Interviewer: What surface of the target does this binder cover?

Designer: An exposed strand of an SseB N-terminal domain-containing protein from Longimicrobium, along with nearby loops and helices. The second strand of the 80-residue minibinder pairs with it through backbone hydrogen bonds. All structures and outcomes here are computed predictions, and none comes from measurement.

Interviewer: The target sequence is MNNPEDGNRSDATDAIRAARAGTLPVEQMLSTLLAAKVSVPLAEPPVMEGARMLSWKPATVTRDTDGEQFIVVFTDDKLDGQYAKWRPEYPIRLRVGGDWLMTVLPAGHGIIFNLGGGEILFEWSARDIQAYPTGRQA

The binder starts as GRRYRLQLQVTLRDKRGNEIEITRNTIITEAQVEAGEVTVPRFYVPEEDVIAVRVRLFEPDAEDDEEPLPRVIRVRLAPR

Structure prediction before any mutation:
Amino acid sequence: MNNPEDGNRSDATDAIRAARAGTLPVEQMLSTLLAAKVSVPLAEPPVMEGARMLSWKPATVTRDTDGEQFIVVFTDDKLDGQYAKWRPEYPIRLRVGGDWLMTVLPAGHGIIFNLGGGEILFEWSARDIQAYPTGRQA
Amino acid sequence: GRRYRLQLQVTLRDKRGNEIEITRNTIITEAQVEAGEVTVPRFYVPEEDVIAVRVRLFEPDAEDDEEPLPRVIRVRLAPR
């Protein structure tokens, strides 16, 4: 740990690295991601009413093999900053808890964490997100 | 002219305790910095939930973890 600052820490990035290396269970990585603050590049400021997201325009990428769309999200501040330079059309950052993000995620969208990050990149498909236990009963 | 990057950050807390932070970076001119005031578009967020507003000024290509410029600039929000 080089920086004690909570907003810049990336316990979630460490969890991805560990899960990718096989030293952390995937379920623990996912729990850590949901408890962490993550950064979402937006094209425009969101429109909100209370905790409800009325309108937002997040950056997305499309997976070539099946056309699935993924919301671009960062746990790593350096990759987030590099993305801002590469895609200046997304000048807004929404920084939220991962669990809150799940409440506003469009149906049928996955999440790709740390695009461009190699060993810290994680792709969470819409199908796997829908299968994740929420602890809430319908 | 010389350009700067103005960073406006608004932090909200909802009634469940979730913190939501929204950051806008805007490229502004030296004339705007010398005037000491700039107008930017409003965030459409519940004002009662706002717990912090932070304004920082950077060189255009500076990383967010670099020191902000020591200049003070007043930010006005555009009318609704």
């Amino acid at each position: 740990m080089n920086n004690p600052e909570d907003g810049n820490r990336s316990d979630a990035t460490d969890a991805i690295r560990a899960a990718r290396a096989g030293t952390l269970p995937v379920e623990q990585m996912l729990s850590t991601l949901l408890a962490a603050k993550v950064s979402v590049p937006l094209a425009e400021p969101p429109v909100m009413e209370g905790a409800r997201m009325l309108s937002w325009k997040p950056a997305t990428v499309t997976r070539d093999t099946d056309g699935e769309q993924f919301i671009v999200v960062f746990t790593d501040d350096k990759l987030d900053g590099q993305y801002a330079k590469w895609r200046p059309e997304y000048p807004i950052r929404l920084r939220v808890g991962g669990d809150w993000l799940m409440t506003v995620l469009p149906a049928g969208h996955g999440i790709i964490f740390n695009l461009g990050g190699g060993e810290i990149l994680f792709e969470w498909s819409a199908r796997d997100i829908q299968a994740y236990p929420t602890g809430r009963q319908a | 002219g010389r350009r700067y990057r103005l960073q406006l950050q608004v932090t909200l807390r909802d009634k469940r305790g979730n913190e939501i932070e929204i950051t806008r970076n805007t490229i502004i001119t030296e004339a705007q910095v010398e005037a000491g005031e700039v107008t930017v578009p409003r965030f459409y967020v519940p004002e009662e939930d706002v717990i912090a507003v932070r304004v920082r000024l950077f060189e255009p290509d500076a990383e967010d973890d670099e020191e902000p410029l020591p200049r003070v600039i007043r930010v006005r929000l555009a009318p609704r």

Each round makes a substitution in the template, meaning the best binder so far. Binder N18, on the second strand, rests against target W100. Does N18L raise, lower or preserve binding?

Designer: It lowers predicted binding sharply. Leucine still touches W100, and new contacts appear with target M48, E49 and K78, so the contacts don't explain the loss.

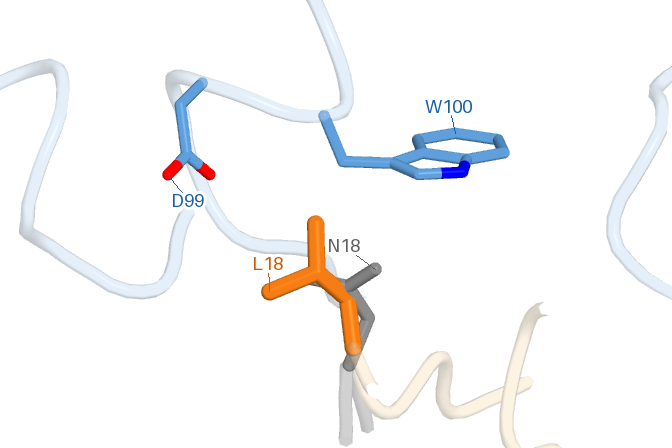
N18L beside target D99 and W100, with the old side chain gray, the new one orange and target residues blue. Only one of the repeated predictions is pictured each time, with dashes for its possible hydrogen bonds; the text follows the consensus of the predictions, so the two can differ.

Interviewer: R24, farther along that strand, lies against target I92. What's the verdict on R24W?

Designer: Favorable: stronger predicted binding. Tryptophan touches both I92 and P91, and binder P41 meets target P45. A broad ring probably suits this nonpolar patch better than a flexible, charged chain. R24W enters the template.

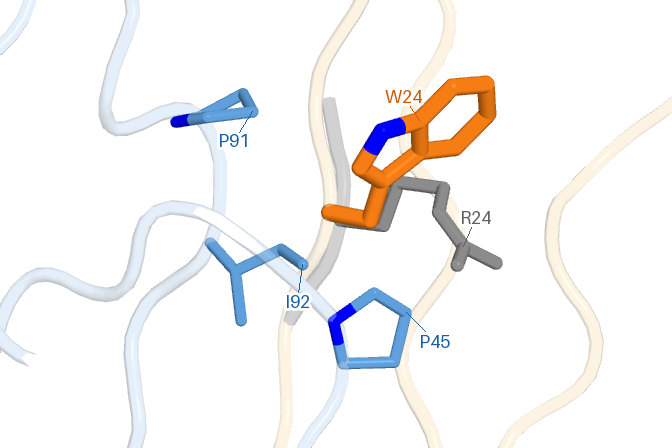
R24W with target P45, P91 and I92.

Interviewer: Binder E21 leans on target R95, and their backbones hydrogen-bond. Does E21R tighten or loosen binding?

Designer: Seemingly neither, in the model, so E21 stays. Arginine keeps both contacts, though it brings like charges together, and the salt bridge from binder E19 to target K37 disappears. The backbone pairing probably matters more than the charge.

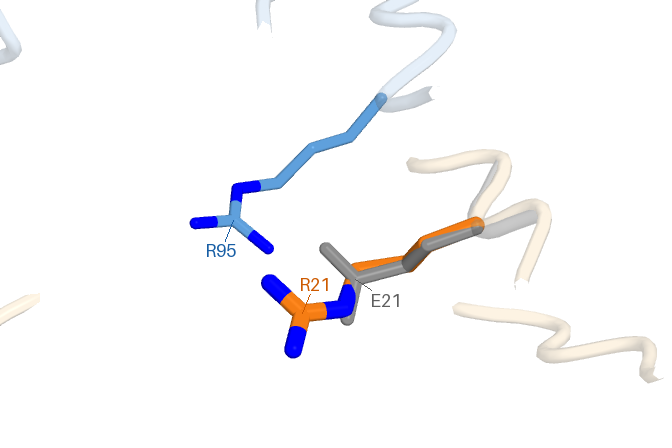
E21R next to target R95.

Interviewer: Binder I22 sits against target P46. Is I22G tolerated without loss of affinity?

Designer: No, predicted affinity falls steeply, and no reliable bound arrangement emerges. Glycine removes the nonpolar side chain and makes a strand more flexible, and either could undermine the pairing.

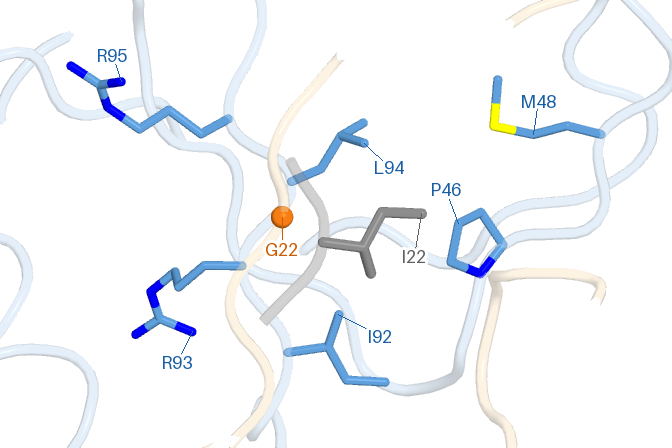
I22G overlaid on the template's pose, with target P46, M48 and I92 through R95.

Interviewer: At the same spot by target P46, should I expect I22R to leave binding intact or change it?

Designer: Expect a change, much for the worse, again without a trustworthy pose. Since neither glycine nor a long, charged chain serves, I infer that the site needs compact hydrophobic bulk. I22 remains.

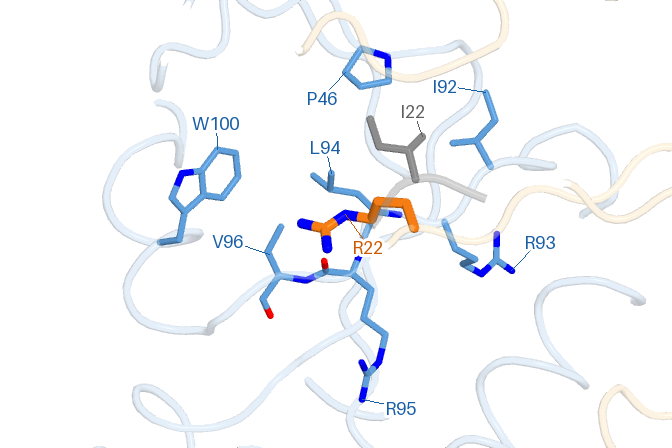
I22R overlaid on the template's pose, with target P46, I92 through V96, and W100.

Interviewer: Binder I20 nestles against target V96 and W100. How does binding shift, if at all, with I20M?

Designer: It doesn't appreciably shift in the prediction. Methionine keeps both partners and reaches target M48, while the E19 salt bridge drops out. Another hydrophobic chain seems adequate, but the template keeps isoleucine.

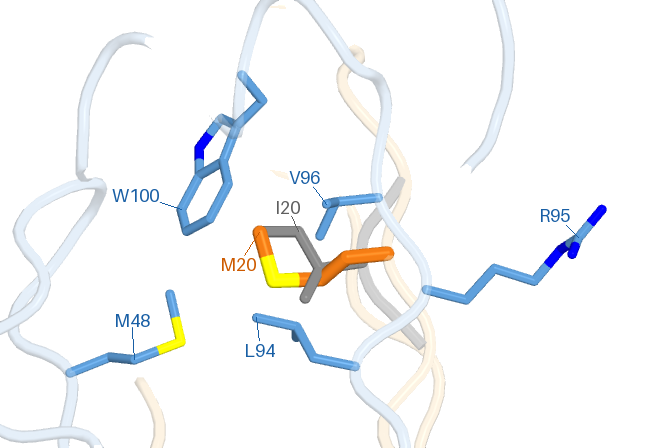
I20M among target M48, L94, R95, V96 and W100.

Interviewer: L12, on the binder's first strand, touches target M48. What does L12I do to binding?

Designer: It lowers predicted binding. Isoleucine still meets M48, and binder D14 gains contact with target A51. The contacts offer no clear cause, though branching nearer the backbone may fit less well.

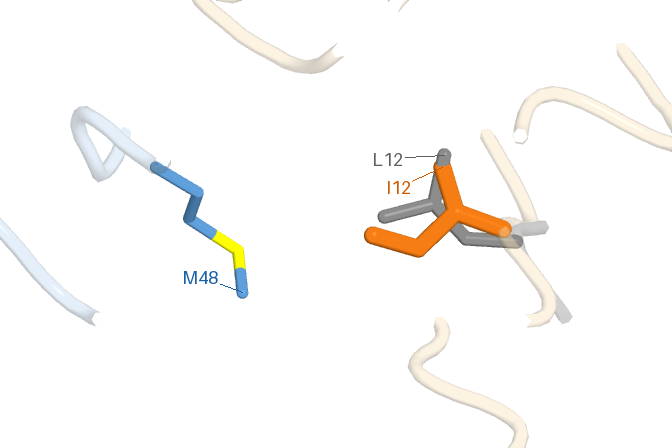
L12I beside target M48.

Interviewer: Back at I20, against target V96 and W100, what's the verdict on I20N?

Designer: Unfavorable: weaker predicted binding. Asparagine touches both residues, and binder V45 settles on target M48, but binder P46 leaves target G50 and the E19 salt bridge goes. Methionine loses that bridge harmlessly, so the likelier problem is a polar amide on a hydrophobic surface.

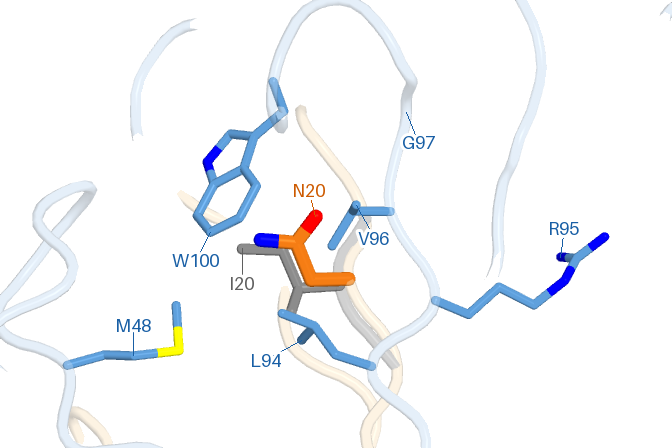
I20N with target M48, L94 through G97, and W100.

Interviewer: V45, in a binder loop, only grazes target M48. Does V45M tighten or loosen binding?

Designer: Loosens it, by the look of the model. Methionine still only grazes M48. Binder P41 and P46 lose their contacts with target P45 and M48, respectively, and the E19 bridge breaks. New contacts from binder D14 and E63 apparently don't compensate. The longer chain may unsettle the loop without adding any grip.

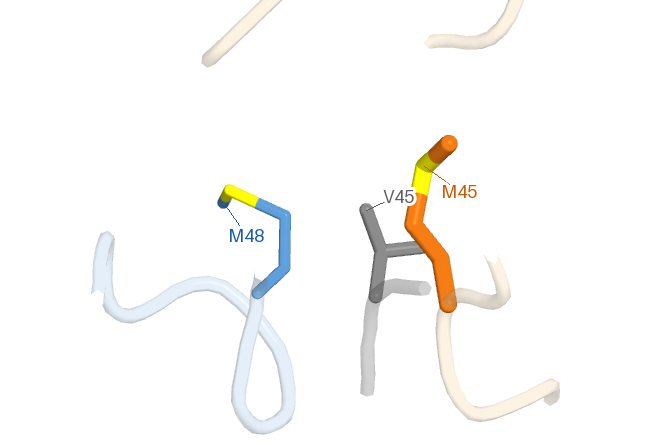
V45M near target M48.

Interviewer: F43, in the same loop, lies on target P45. Is F43L tolerated?

Designer: No, predicted affinity is lost. Leucine still touches P45, and binder D14 picks up target A51. Aromatic faces stack well on proline rings, which may be what leucine lacks.

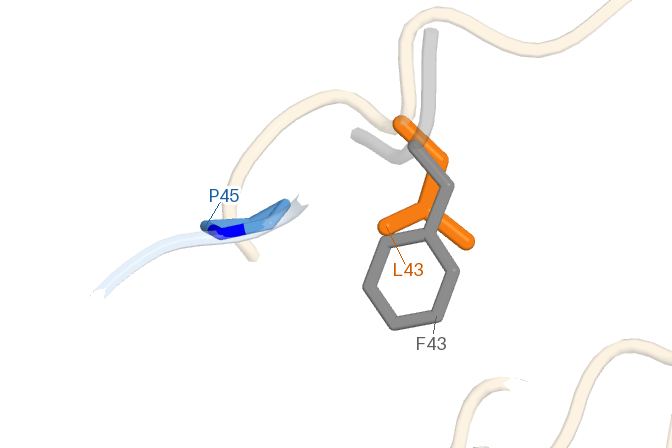
F43L against target P45.

Interviewer: Returning to V45 and its glancing contact with target M48, should I expect V45D to change binding?

Designer: Expect a change for the better, although aspartate makes no lasting target contact itself. Binder L12 gains target A51, I22 gains M48, and binder D49 gains G50. Meanwhile binder P41 leaves target P45, and binder Y44 loses its contact with V47 and its backbone bond to M48. The benefit seems indirect, perhaps because a charge that prefers water reseats the loop. V45D joins R24W in the template.

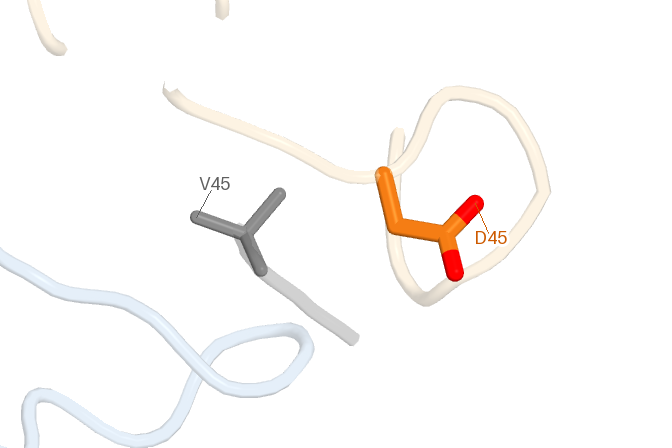
V45D, with the earlier binder overlaid on the new pose and no target residue near enough to draw.

Interviewer: F58, on the binder's fourth strand, has no regular contact with the target. Does binding shift with F58Y?

Designer: It doesn't shift in the prediction. Tyrosine also stays clear, so its hydroxyl presumably has nothing to offer the interface.

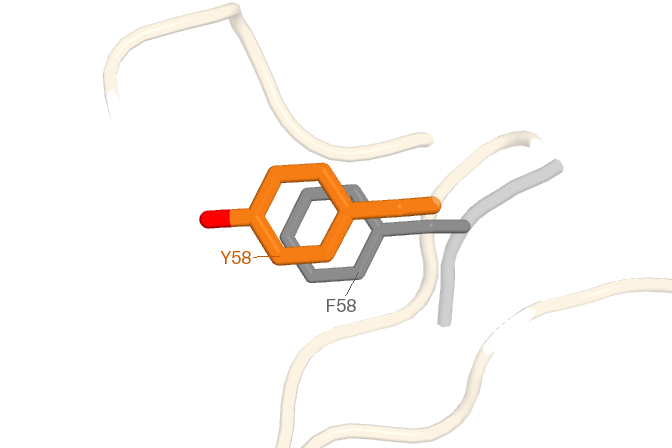
F58Y, with no target residue in drawing range.

Interviewer: R13, on the binder's first strand, just brushes target A51. Does R13I raise, lower or preserve binding?

Designer: It preserves predicted binding. Isoleucine only brushes A51 too, while binder I20 gains a contact there. This side chain looks peripheral, and the template keeps both R13 and F58.

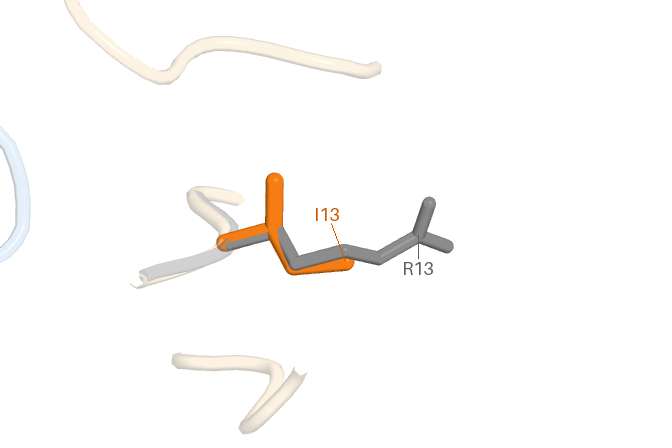
R13I, with no target residue close enough to show.

Interviewer: E63, in a binder loop, forms a salt bridge with target K85. Your verdict on E63D?

Designer: Indifferent: no real predicted change, so E63 stays. Aspartate keeps the bridge, suggesting that the loop can accommodate a shorter acid.

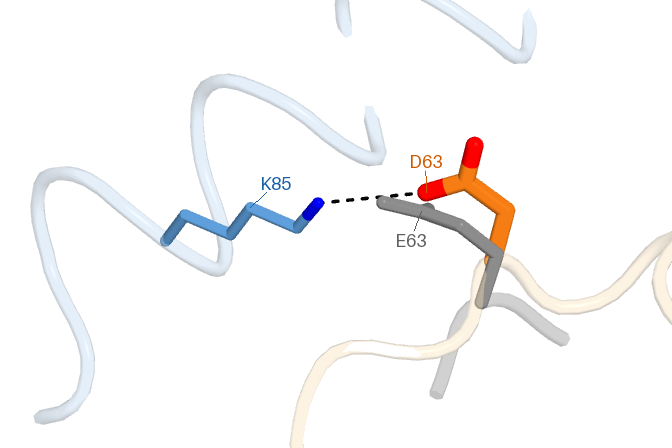
E63D with target K85.

Interviewer: D14, on the binder's first strand, now skims target A51 and W100. Is binding tightened or loosened by D14V?

Designer: Greatly loosened, going by the model. Valine sits more closely on both, binder L12 and I20 gain target M48, and I20 also reaches L94. But L12 loses A51, I22 loses M48, and the E19 bridge breaks. Aspartate may help shape the turn between the binder's first two strands, so that removing it costs more than the added packing returns.

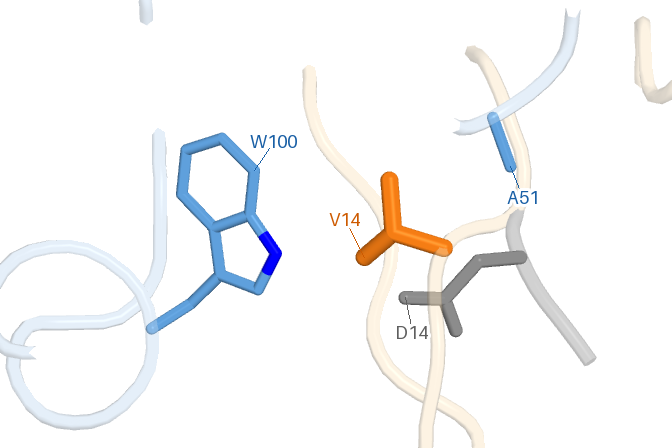
D14V beside target A51 and W100.

Interviewer: Take E21 again, paired with target R95. Is E21Q tolerated?

Designer: Yes, with predicted affinity about unchanged, and it isn't carried forward. Glutamine keeps the backbone bond and packing, though the E19 bridge goes. Acidic, basic and neutral side chains all serve here, which points to the backbone as the main contributor.

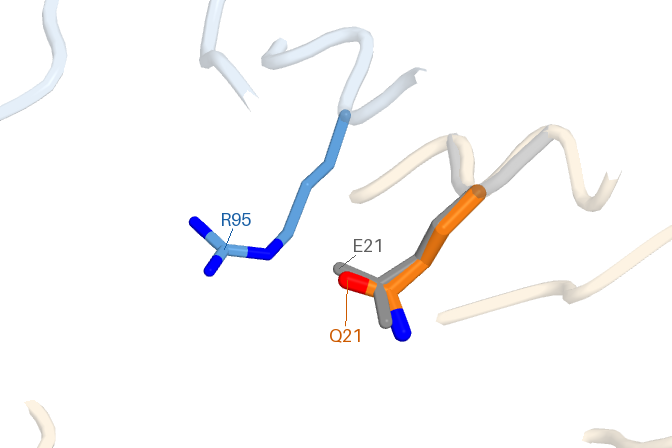
E21Q next to target R95.

Interviewer: Binder W24 covers target P91 and I92. Should I expect W24Y to leave binding intact?

Designer: Expect it to stay intact. Tyrosine keeps I92 and trades P91 for target P45, while binder N25 touches P91 and hydrogen-bonds to its backbone. Either aromatic ring seems to suit the patch, and the template retains tryptophan.

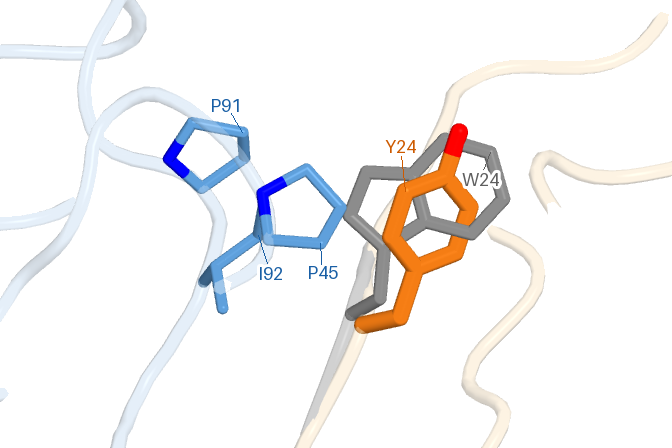
W24Y with target P45, P91 and I92.

Interviewer: Binder L12 now rests on target A51. How does binding shift with L12Q?

Designer: Steeply downward, in the prediction. Glutamine merely skims target G50. Binder I22 loses M48, and binder D49 loses G50 and its hydrogen bond to A51. Binder D14 and I20 move onto A51, and D45 bonds to the G50 backbone, apparently without making up the difference. Considering isoleucine as well, I infer that both leucine's shape and its hydrophobicity matter.

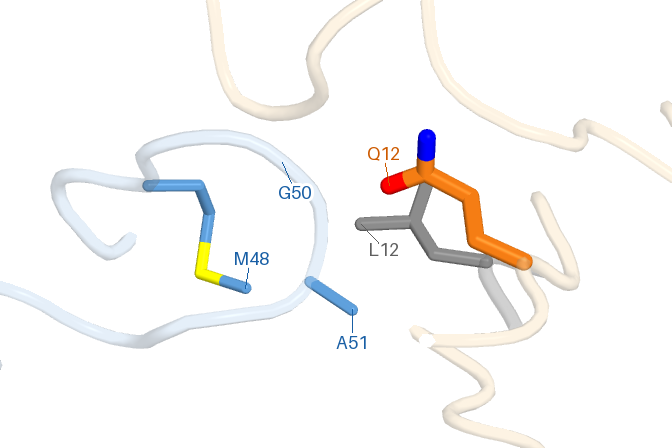
L12Q near target M48, G50 and A51.

Interviewer: Binder E19 makes that salt bridge to target K37. Does E19D raise, lower or preserve binding?

Designer: It preserves predicted binding, and the template is unchanged. The shorter acid only brushes target K37, R95 and V96. As earlier rounds suggest, the bridge appears dispensable.

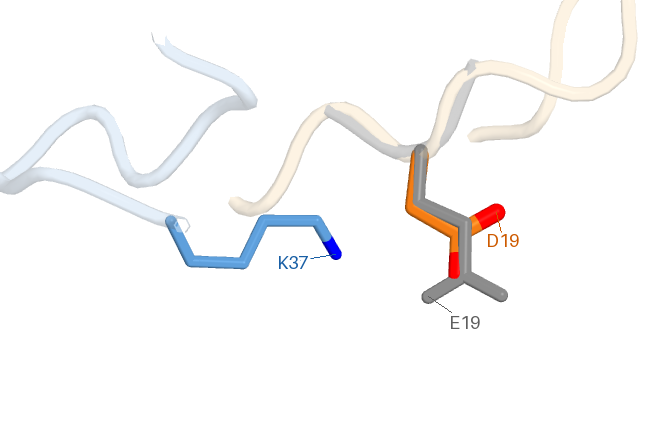
E19D near target K37.

Interviewer: Which design comes out best overall?

Designer: R24W+V45D, which is predicted to bind far better than the start, with a confidently modelled interface.

Its sequence is GRRYRLQLQVTLRDKRGNEIEITWNTIITEAQVEAGEVTVPRFYDPEEDVIAVRVRLFEPDAEDDEEPLPRVIRVRLAPR

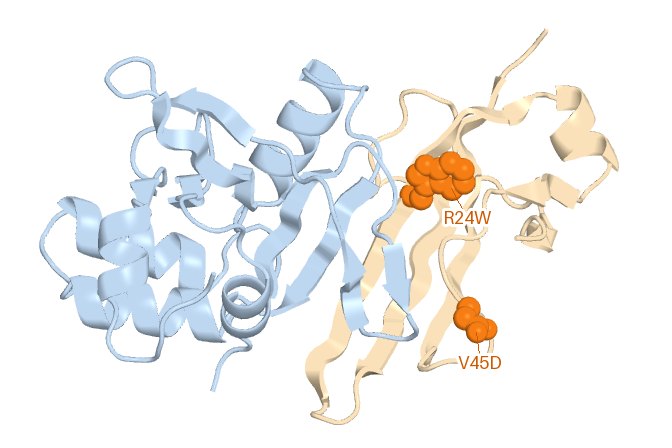
The final complex, with the target pale blue, the binder pale orange and the side chains that differ from the start as orange spheres.

Interviewer: So what does this target want from a binder?

Designer: The predictions favor a paired strand with hydrophobic support. Binder E21, T23 and N25 make backbone bonds to target R95, R93 and P91. Around them, the models prefer isoleucine or methionine at binder position 20 against target V96 and W100, isoleucine at 22 against target P46 and M48, and tryptophan or tyrosine at 24 over target I92. They also favor binder L12 by target A51, binder F43 on target P45, and aspartate at binder position 45, whose help seems indirect. Charge at binder position 21 and acid length at 19 and 63 appear to matter little.

The predictions argue against glycine or arginine at binder position 22, polar amides at 12 or 20, isoleucine at 12, leucine at 43 and methionine at 45. They also disfavor the hydrophobic replacements D14V and N18L, even though both sit beside target W100.